# Fitting an antibody to an acidic patch on the anti-sigma F factor antagonist

Carboxylates are awkward things to bind. Water solvates them well, so a protein that covers them has to offer suitable partners in exchange. The site on this target, the anti-sigma F factor antagonist from Oscillospiraceae, presented a run of them across a strand, a loop and a helix, with hydrophobic side chains in between.

Target sequence: MRMEYIGTTLVVKLEGEIDQSCAAEIRTDIDRAILLKNAKNLILDFAGVSFMDSSGIGVIIGRYKQMKARGGKTMIIRTQPQVDKILELSGLKKIMDCG

The binder was an antibody Fv with a heavy chain (HC) and a light chain (LC).

Starting design: VH: QVQLVQSGAEVKKPGSSVKVSCKASGGSYTLRRVGWVRQAPGQGLEWVGSVNTESGTTNYARKFQGRVTITADKSSNIAYMELTSLRFEDTAVYYCARVHHFGIAQEDSGPSYQLRVWGQGTTVTVSS VL: QSALTQPPSASGSPGQSVTISCTGTYNDIGEYDAVSWYQQHAGKVPKLMIFEVSRRPSGVPDRFSGSKSGNTASLTVSGLQAEDEADYYCSSYVDSSNSFVFGGGTKLTVL

Predicted complex (target, then binder):
């Protein structure tokens, strides 16, 4: 998982399979990075994400709520078809930009 | 919390075969790629092979080529390892584990595989 | 013979640091950051402690750390505690053979 800051935006580039075995690790690392530089916006880059389950949805929702509470936005970019379908079925596309 | 559940212990004669099953407990956890690792008494971990549950593509360690068949039933989310022509030295605990791709998003992201979720192990004893 | 070479044993007193080495080839270790470390207590299943050379899964204490130099990976256990007594295996995913290789294991004793 690679992270970088662009102004007040944290960009997180995820890789591989997001499931119960790694969701807590991802959550902790993103939360730490948000606090470290007081990020207001979050971009989740999913280009390398080949699979995601409901635990991954929970990670996204939690970070979305955090950013919204700070007056900022969360965006998901570069999703693969199978992950895009999960985002659609979860209803997340209705509350944040996904592409 | 996800666990892999394996079939029970087996006692086999030399020359026979054994088939061990591995499935995820806890509902919706998808196996995707399952690896098999064995450990003989007092010995280290040894790679046996893997199967991709989506494609059926397999990979076998050279030591087991010709004697092992690793399969998966995608609809039931169960993986199997069958070892034939059993020898005394095949006595071991056989573990299944989910082969998980997770790592830093770089050009070499493909090599970032780990065995994060393991089965409890199945003891196979080969005895005359 | 194991594909990766580890010392068969290591020991330390509580509070000390112990480093376990894992040596392979360029193809096994040097080329990619694909090294993992597994802890196995007697009679238990292996547990992932380190992946990608130096990363810890959630729940693994930060006193476990990993590094690599050339074809040698290292696991360091600092602030050694009694519960750290276990067997430790390095592993690498070898992309050219689509398989895992393991070290022979190191028995860590806490004195």
């Amino acid at each position: 998982m690679r992270m970088e800051y662009i102004g007040t935006t944290l960009v997180v580039k995820l890789e591989g399979e997001i499931d119960q075995s790694c969701a807590a690790e991802i959550r902790t690392d993103i939360d730490r990075a948000i606090l470290l530089k007081n990020a207001k916006n979050l971009i989740l880059d999913f280009a390398g994400v080949s699979f995601m389950d409901s635990s991954g949805i929970g990670v996204i929702i939690g970070r979305y709520k955090q950013m919204k509470a700070r007056g900022g936005k969360t965006m998901i970019i570069r999703t693969q078809p199978q992950v895009d379908k999960i985002l659609e079925l979860s209803g997340l596309k209705k509350i944040m930009d996904c592409g | 919390q996800v666990q892999l559940v394996q079939s029970g212990a087996e006692v086999k004669k030399p020359g026979s075969s054994v088939k061990v099953s591995c499935k995820a407990s806890g509902g919706s956890y998808t196996l995707r790629r399952v690896g098999w690792v064995r450990q003989a008494p007092g010995q280290g971990l040894e790679w046996v092979g893997s199967v991709n549950t989506e494609s059926g593509t397999t990979n076998y360690a050279r030591k087991f080529q010709g004697r092992v068949t690793i399969t998966a039933d995608k609809s039931s989310n169960i993986a199997y390892m069958e070892l034939t022509s059993l020898r005394f030295e095949d006595t071991a605990v056989y573990y299944c584990a989910r082969v998980h791709h997770f790592g830093i998003a770089q050009e070499d992201s493909g090599p970032s595989y780990q065995l994060r979720v393991w089965g409890q192990g199945t003891t196979v004893t080969v005895s005359s | 013979q194991s594909a990766l070479t580890q010392p068969p044993s290591a020991s330390g007193s509580p509070g000390q640091s112990v480093t376990i080495s894992c040596t392979g080839t360029y193809n096994d270790i040097g080329e990619y950051d694909a090294v993992s470390w597994y802890q196995q207590h007697a009679g238990k299943v292996p547990k992932l402690m380190i992946f990608e050379v130096s990363r810890r899964p959630s729940g693994v204490p930060d006193r476990f750390s990993g590094s690599k130099s050339g074809n040698t990976a290292s696991l360091t256990v600092s602030g050694l505690q009694a519960e750290d007594e276990a067997d430790y295996y390095c592993s690498s995913y070898v992309d050219s053979s689509n398989s895992f290789v393991f070290g022979g294991g190191t028995k860590l004793t806490v004195l």

All structures were computed, and every effect on binding is a prediction drawn from the modelled interface, with nothing measured. Numbering is sequential along each chain, and residues without an HC or LC label belong to the target. Each variant was built on the running best and compared with it.

## The tip of HC CDR3

HC I104Y was predicted to be strongly beneficial and became the running best. The isoleucine had only grazed target M1, R2 and E15, whereas the tyrosine lay against M1 and hydrogen-bonded to D29. A ring tipped with a hydroxyl apparently suited this mix of greasy and acidic neighbours, even though LC R55 lost its salt bridges to E25 and D29.

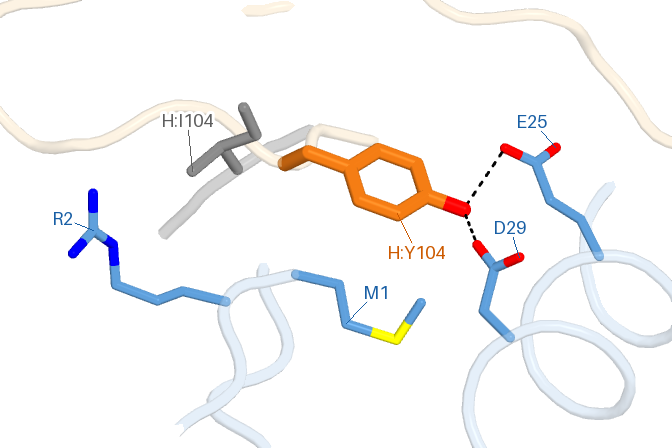
HC I104Y near target M1, R2, E25 and D29, with the old side chain in gray, the new one in orange and target residues in blue. Throughout, dashed lines are the polar contacts of just the one model drawn; the description keeps to bonds found in a majority of the models.

HC Y104I with HC Q106P ranked far worse. Isoleucine still touched M1 but could not bond to D29, while proline, like the glutamine before it, only brushed R2. Undoing the tyrosine plausibly explained the drop, though proline may have contributed.

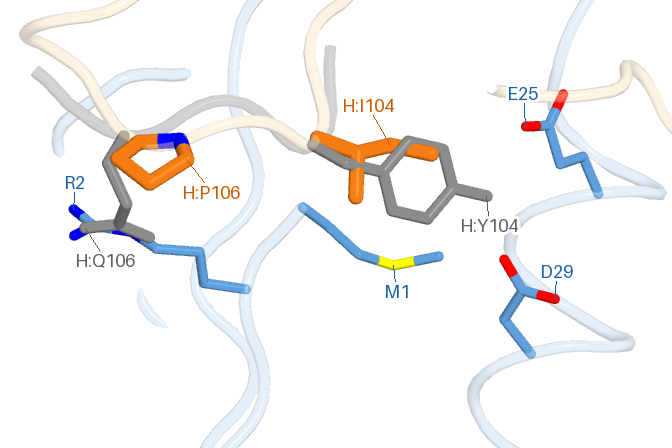
HC Y104I and HC Q106P with target M1, R2, E25 and D29.

With HC A105E, the modelled interface deteriorated. Alanine had lightly touched M1 and E15. Glutamate gained a backbone hydrogen bond to K13, but neighbouring loop residues lost their contacts with M1. An extra negative charge near E15 may have been unwelcome.

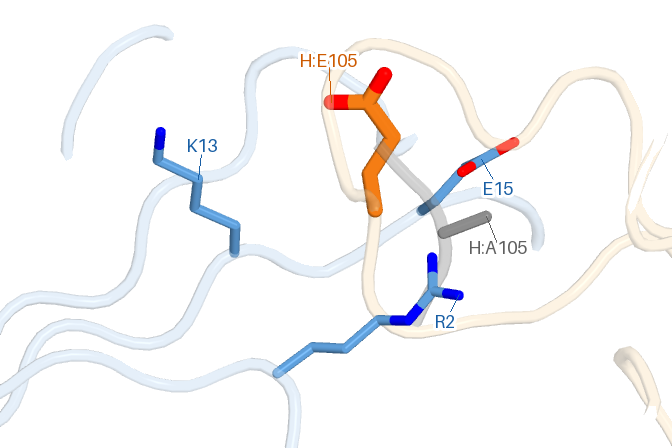
HC A105E with target R2, K13 and E15, the old binder laid onto the new pose.

## Facing target D19 and S21

HC Y29F was predicted to be deleterious. The ring stayed against D19, but its hydrogen bond disappeared with the hydroxyl, and HC H100 lost its bond to D19 too. This aspartate seemed to need polar partners as well as cover.

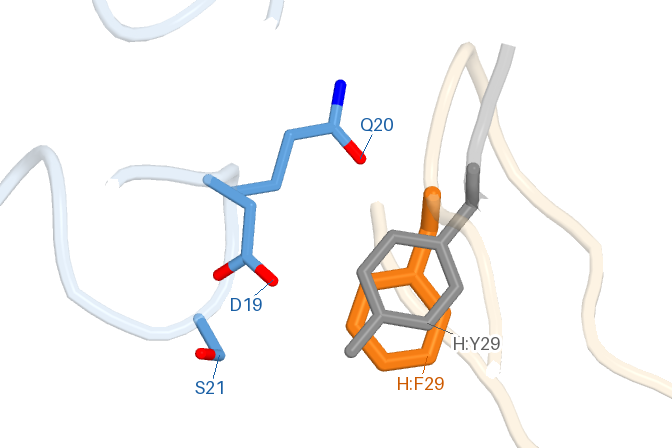
HC Y29F with target D19, Q20 and S21.

HC R116L ranked worse. Arginine had formed a salt bridge with E25 and a hydrogen bond to the S21 backbone. Leucine merely rested against S21, and hydrogen bonds to D19 were lost elsewhere, suggesting that nonpolar bulk was a poor substitute here.

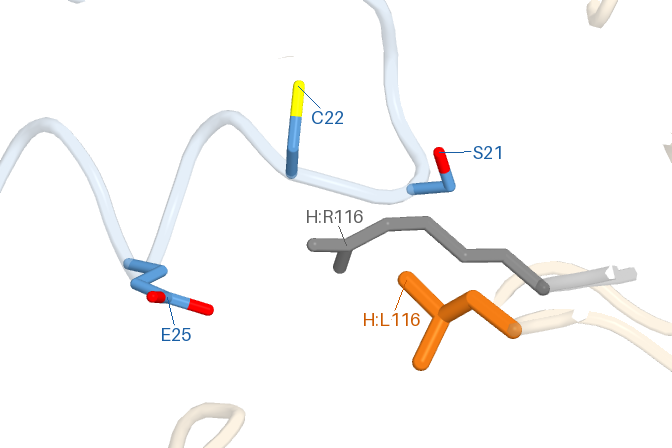
HC R116L with target S21, C22 and E25.

Under HC Y29D, the modelled interface deteriorated sharply. Where tyrosine had engaged D19, aspartate found no lasting contact, and the binder shifted, breaking the salt bridge from HC R98 to E17. Losing the ring and facing one carboxylate toward another probably both mattered.

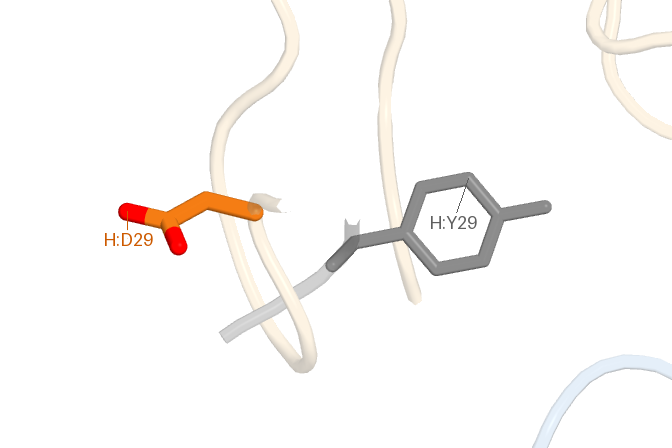
HC Y29D, with the old binder laid onto the new pose and no target residue close enough to draw.

## HC CDR3 along the target's strand and loop

HC Y104I with HC Q106E was predicted to be strongly deleterious. Isoleucine lay against R2, giving up the tyrosine's contacts with M1 and D29, and glutamate traded a glancing contact with R2 for one with E15. Both variants that removed this tyrosine thus fell steeply, although like charges may have added to this loss.

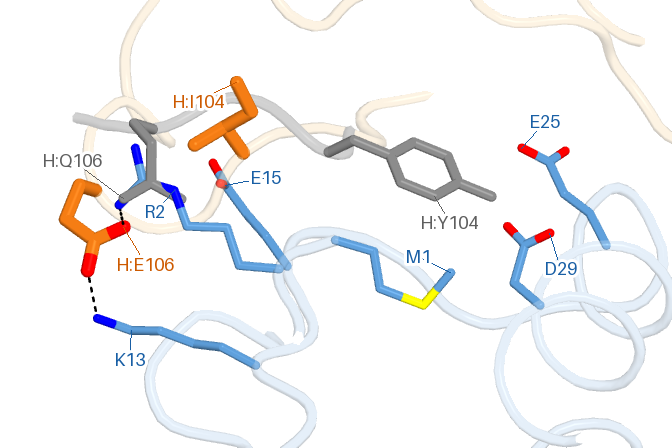
HC Y104I and HC Q106E with target M1, R2, K13, E15, E25 and D29.

HC H101G with HC F102L ranked far worse, and the binder could no longer be placed reliably. The histidine had lain along E15, G16 and E17, hydrogen-bonding at both ends, while the phenylalanine had covered C22 and I26. Trimming both probably removed an anchor, but their shares could not be separated.

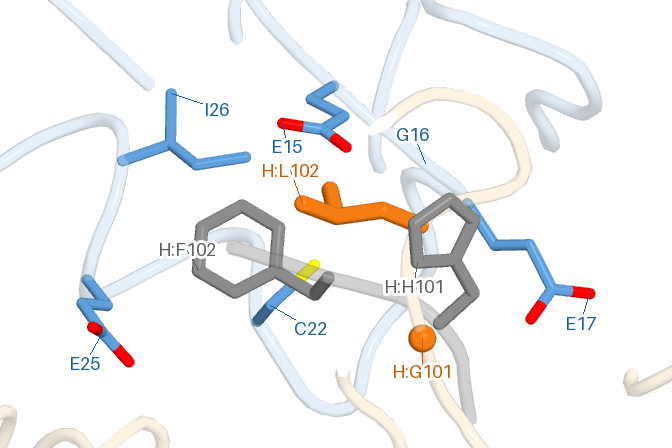
HC H101G and HC F102L with target E15, G16, E17, C22, E25 and I26, the variant laid onto the earlier design's pose.

For HC V99H with HC H101N, the predicted effect was strongly deleterious, and the binding geometry was uncertain. Valine had only skimmed E17, so a larger ring there might have crowded the loop, while asparagine might not have replaced the histidine's grip on E15. Without a trustworthy structure, both explanations remained guesses.

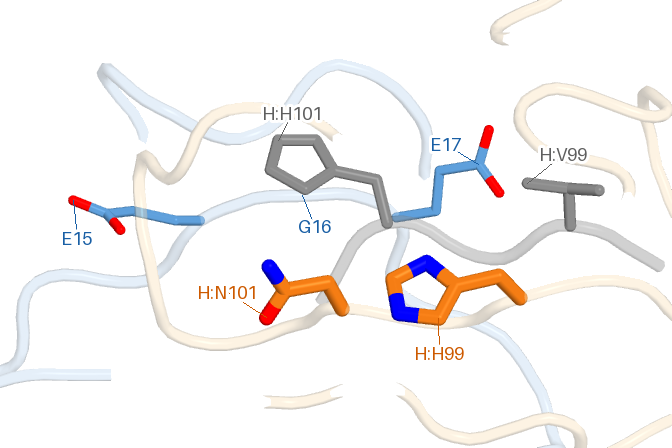
HC V99H and HC H101N with target E15, G16 and E17.

HC R98N with HC H101N made the modelled interface deteriorate greatly. Arginine had bridged to E17 and D19, whereas its replacement just grazed S21. HC N101 kept the backbone pairing with E17 but lost the histidine's contacts with E15 and G16. HC R32 picked up D19, which apparently could not compensate.

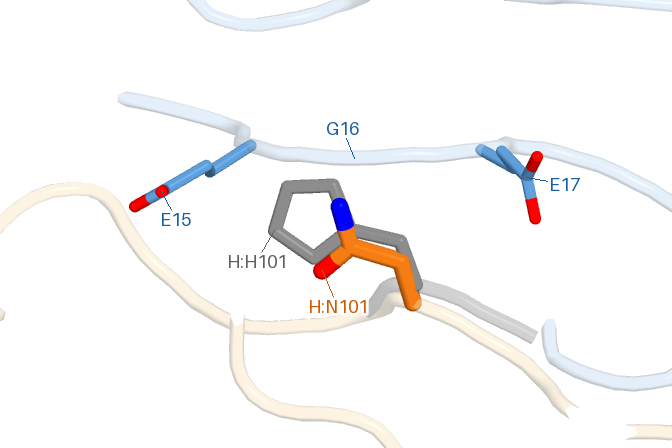
HC H101N with target E15, G16 and E17.

## Around target E17 and E25

HC R32I ranked far worse. Isoleucine preserved the arginine's packing against E17 and target F51, but lost its salt bridge to E17, and nearby hydrogen bonds to D19 vanished. Filling the space seemed insufficient without the charged tip.

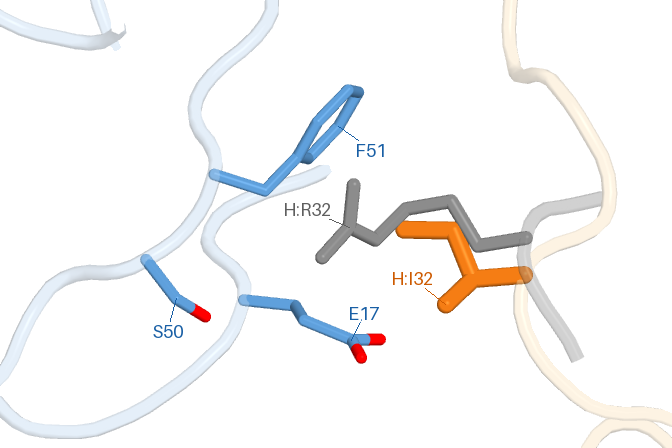
HC R32I with target E17, S50 and F51.

HC R116Q with LC F51R improved the modelled interface greatly, and the pair joined the running best. Glutamine kept the hydrogen bond to the S21 backbone but surrendered the salt bridge to E25. LC R51 supplied one instead, where a phenylalanine had simply leaned against that glutamate. Replacing a nonpolar neighbour with a countercharge was a plausible source of the gain, though neither mutation was tested alone.

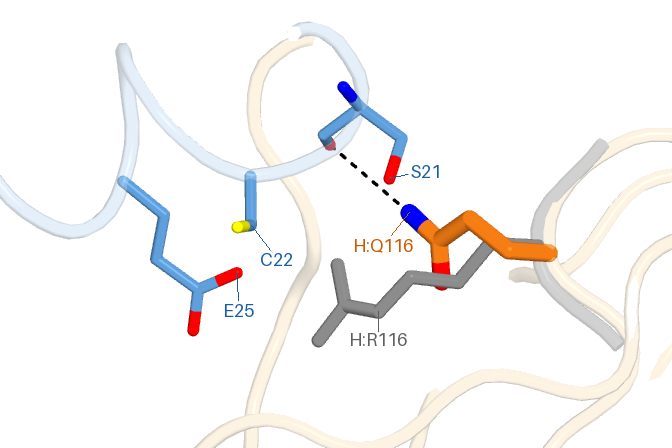
HC R116Q with target S21, C22 and E25.

HC R32K with HC G103S was predicted to be highly deleterious. Lysine still lay against E17 and target F51 but formed no salt bridge, despite its charge. Serine kept the glycine's backbone bond to E15, while HC Q106 lost backbone partners at V11 and K13. Lysine's shorter reach, crowding by serine, or both could have been responsible.

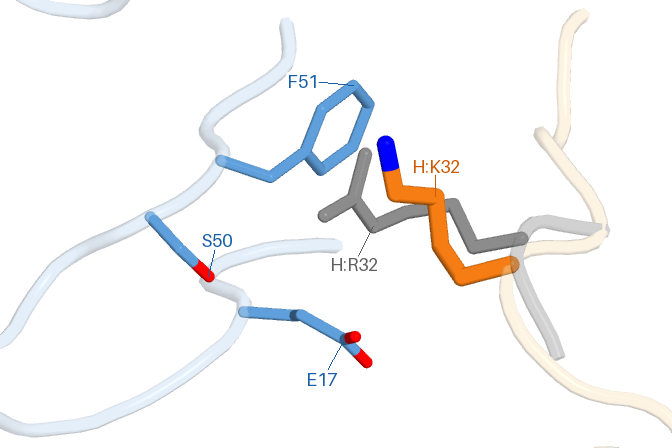
HC R32K with target E17, S50 and F51.

HC S28Y with HC R32N ranked much worse. The tyrosine replaced a serine with no consistent contact and only brushed I86. Asparagine hydrogen-bonded to E17 but lost the salt bridge and the packing against target F51. Every variant replacing HC R32 had now lost that bridge, which pointed to arginine's combination of length and charge.

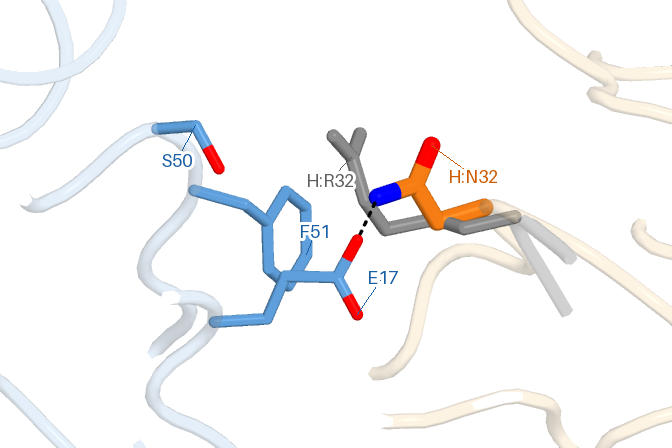
HC R32N with target E17, S50 and F51.

HC Q114K with HC Q116R was predicted to be beneficial and became the running best. The restored arginine kept the S21 backbone bond and regained both S21 packing and the E25 salt bridge, while LC R55 lost a bridge to E25. Neither side chain at HC 114 held a lasting target contact. The arginine was therefore the likelier contributor, though lysine might have helped through longer-range attraction.

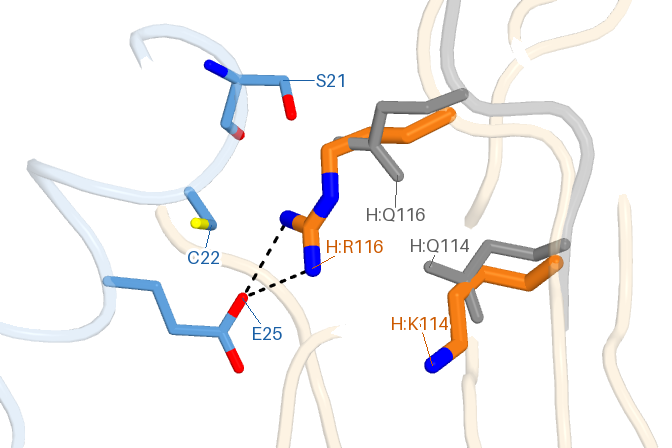
HC Q114K and HC Q116R with target S21, C22 and E25.

## What the target wants

That variant was the overall best, ranking far better than the start with a confidently modelled interface. Its net mutations were HC I104Y, HC Q114K and LC F51R.

Final design: VH: QVQLVQSGAEVKKPGSSVKVSCKASGGSYTLRRVGWVRQAPGQGLEWVGSVNTESGTTNYARKFQGRVTITADKSSNIAYMELTSLRFEDTAVYYCARVHHFGYAQEDSGPSYKLRVWGQGTTVTVSS VL: QSALTQPPSASGSPGQSVTISCTGTYNDIGEYDAVSWYQQHAGKVPKLMIREVSRRPSGVPDRFSGSKSGNTASLTVSGLQAEDEADYYCSSYVDSSNSFVFGGGTKLTVL

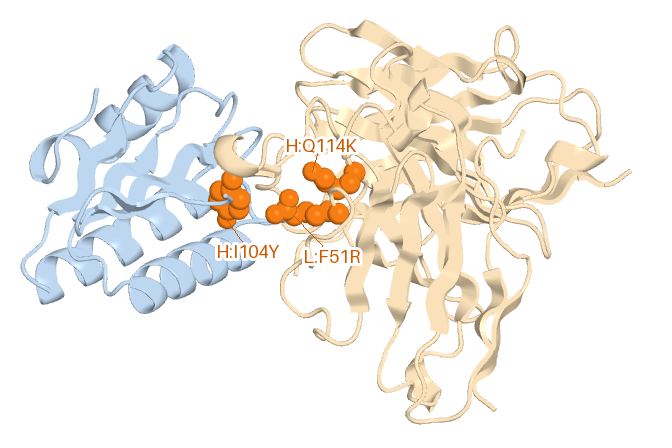
The whole final complex, with the target in pale blue, the binder in pale orange and side chains that differ from the start as orange spheres.

The predictions favored a matched partner for each carboxylate. That meant arginine at HC 32 for E17, arginine at HC 98 for E17 and D19, and arginines at HC 116 and LC 51 for E25. Tyrosines at HC 29 and HC 104 combined ring packing with hydrogen bonds to D19 and D29, respectively. The evidence for HC 98 and LC 51 came only from paired mutations.

They also favored preserving the middle of HC CDR3, although its residues were never changed singly. In the final model, HC H100 bonded to D19, HC H101 engaged E15, and HC F102 covered C22 and I26, while the backbones of HC H101, G103 and A105 paired with target E17, E15 and K13.

The changes to avoid, by these predictions, were acidic side chains at HC 29 or HC 105, purely hydrophobic replacements for the polar partners of carboxylates, and shorter substitutes for HC R32.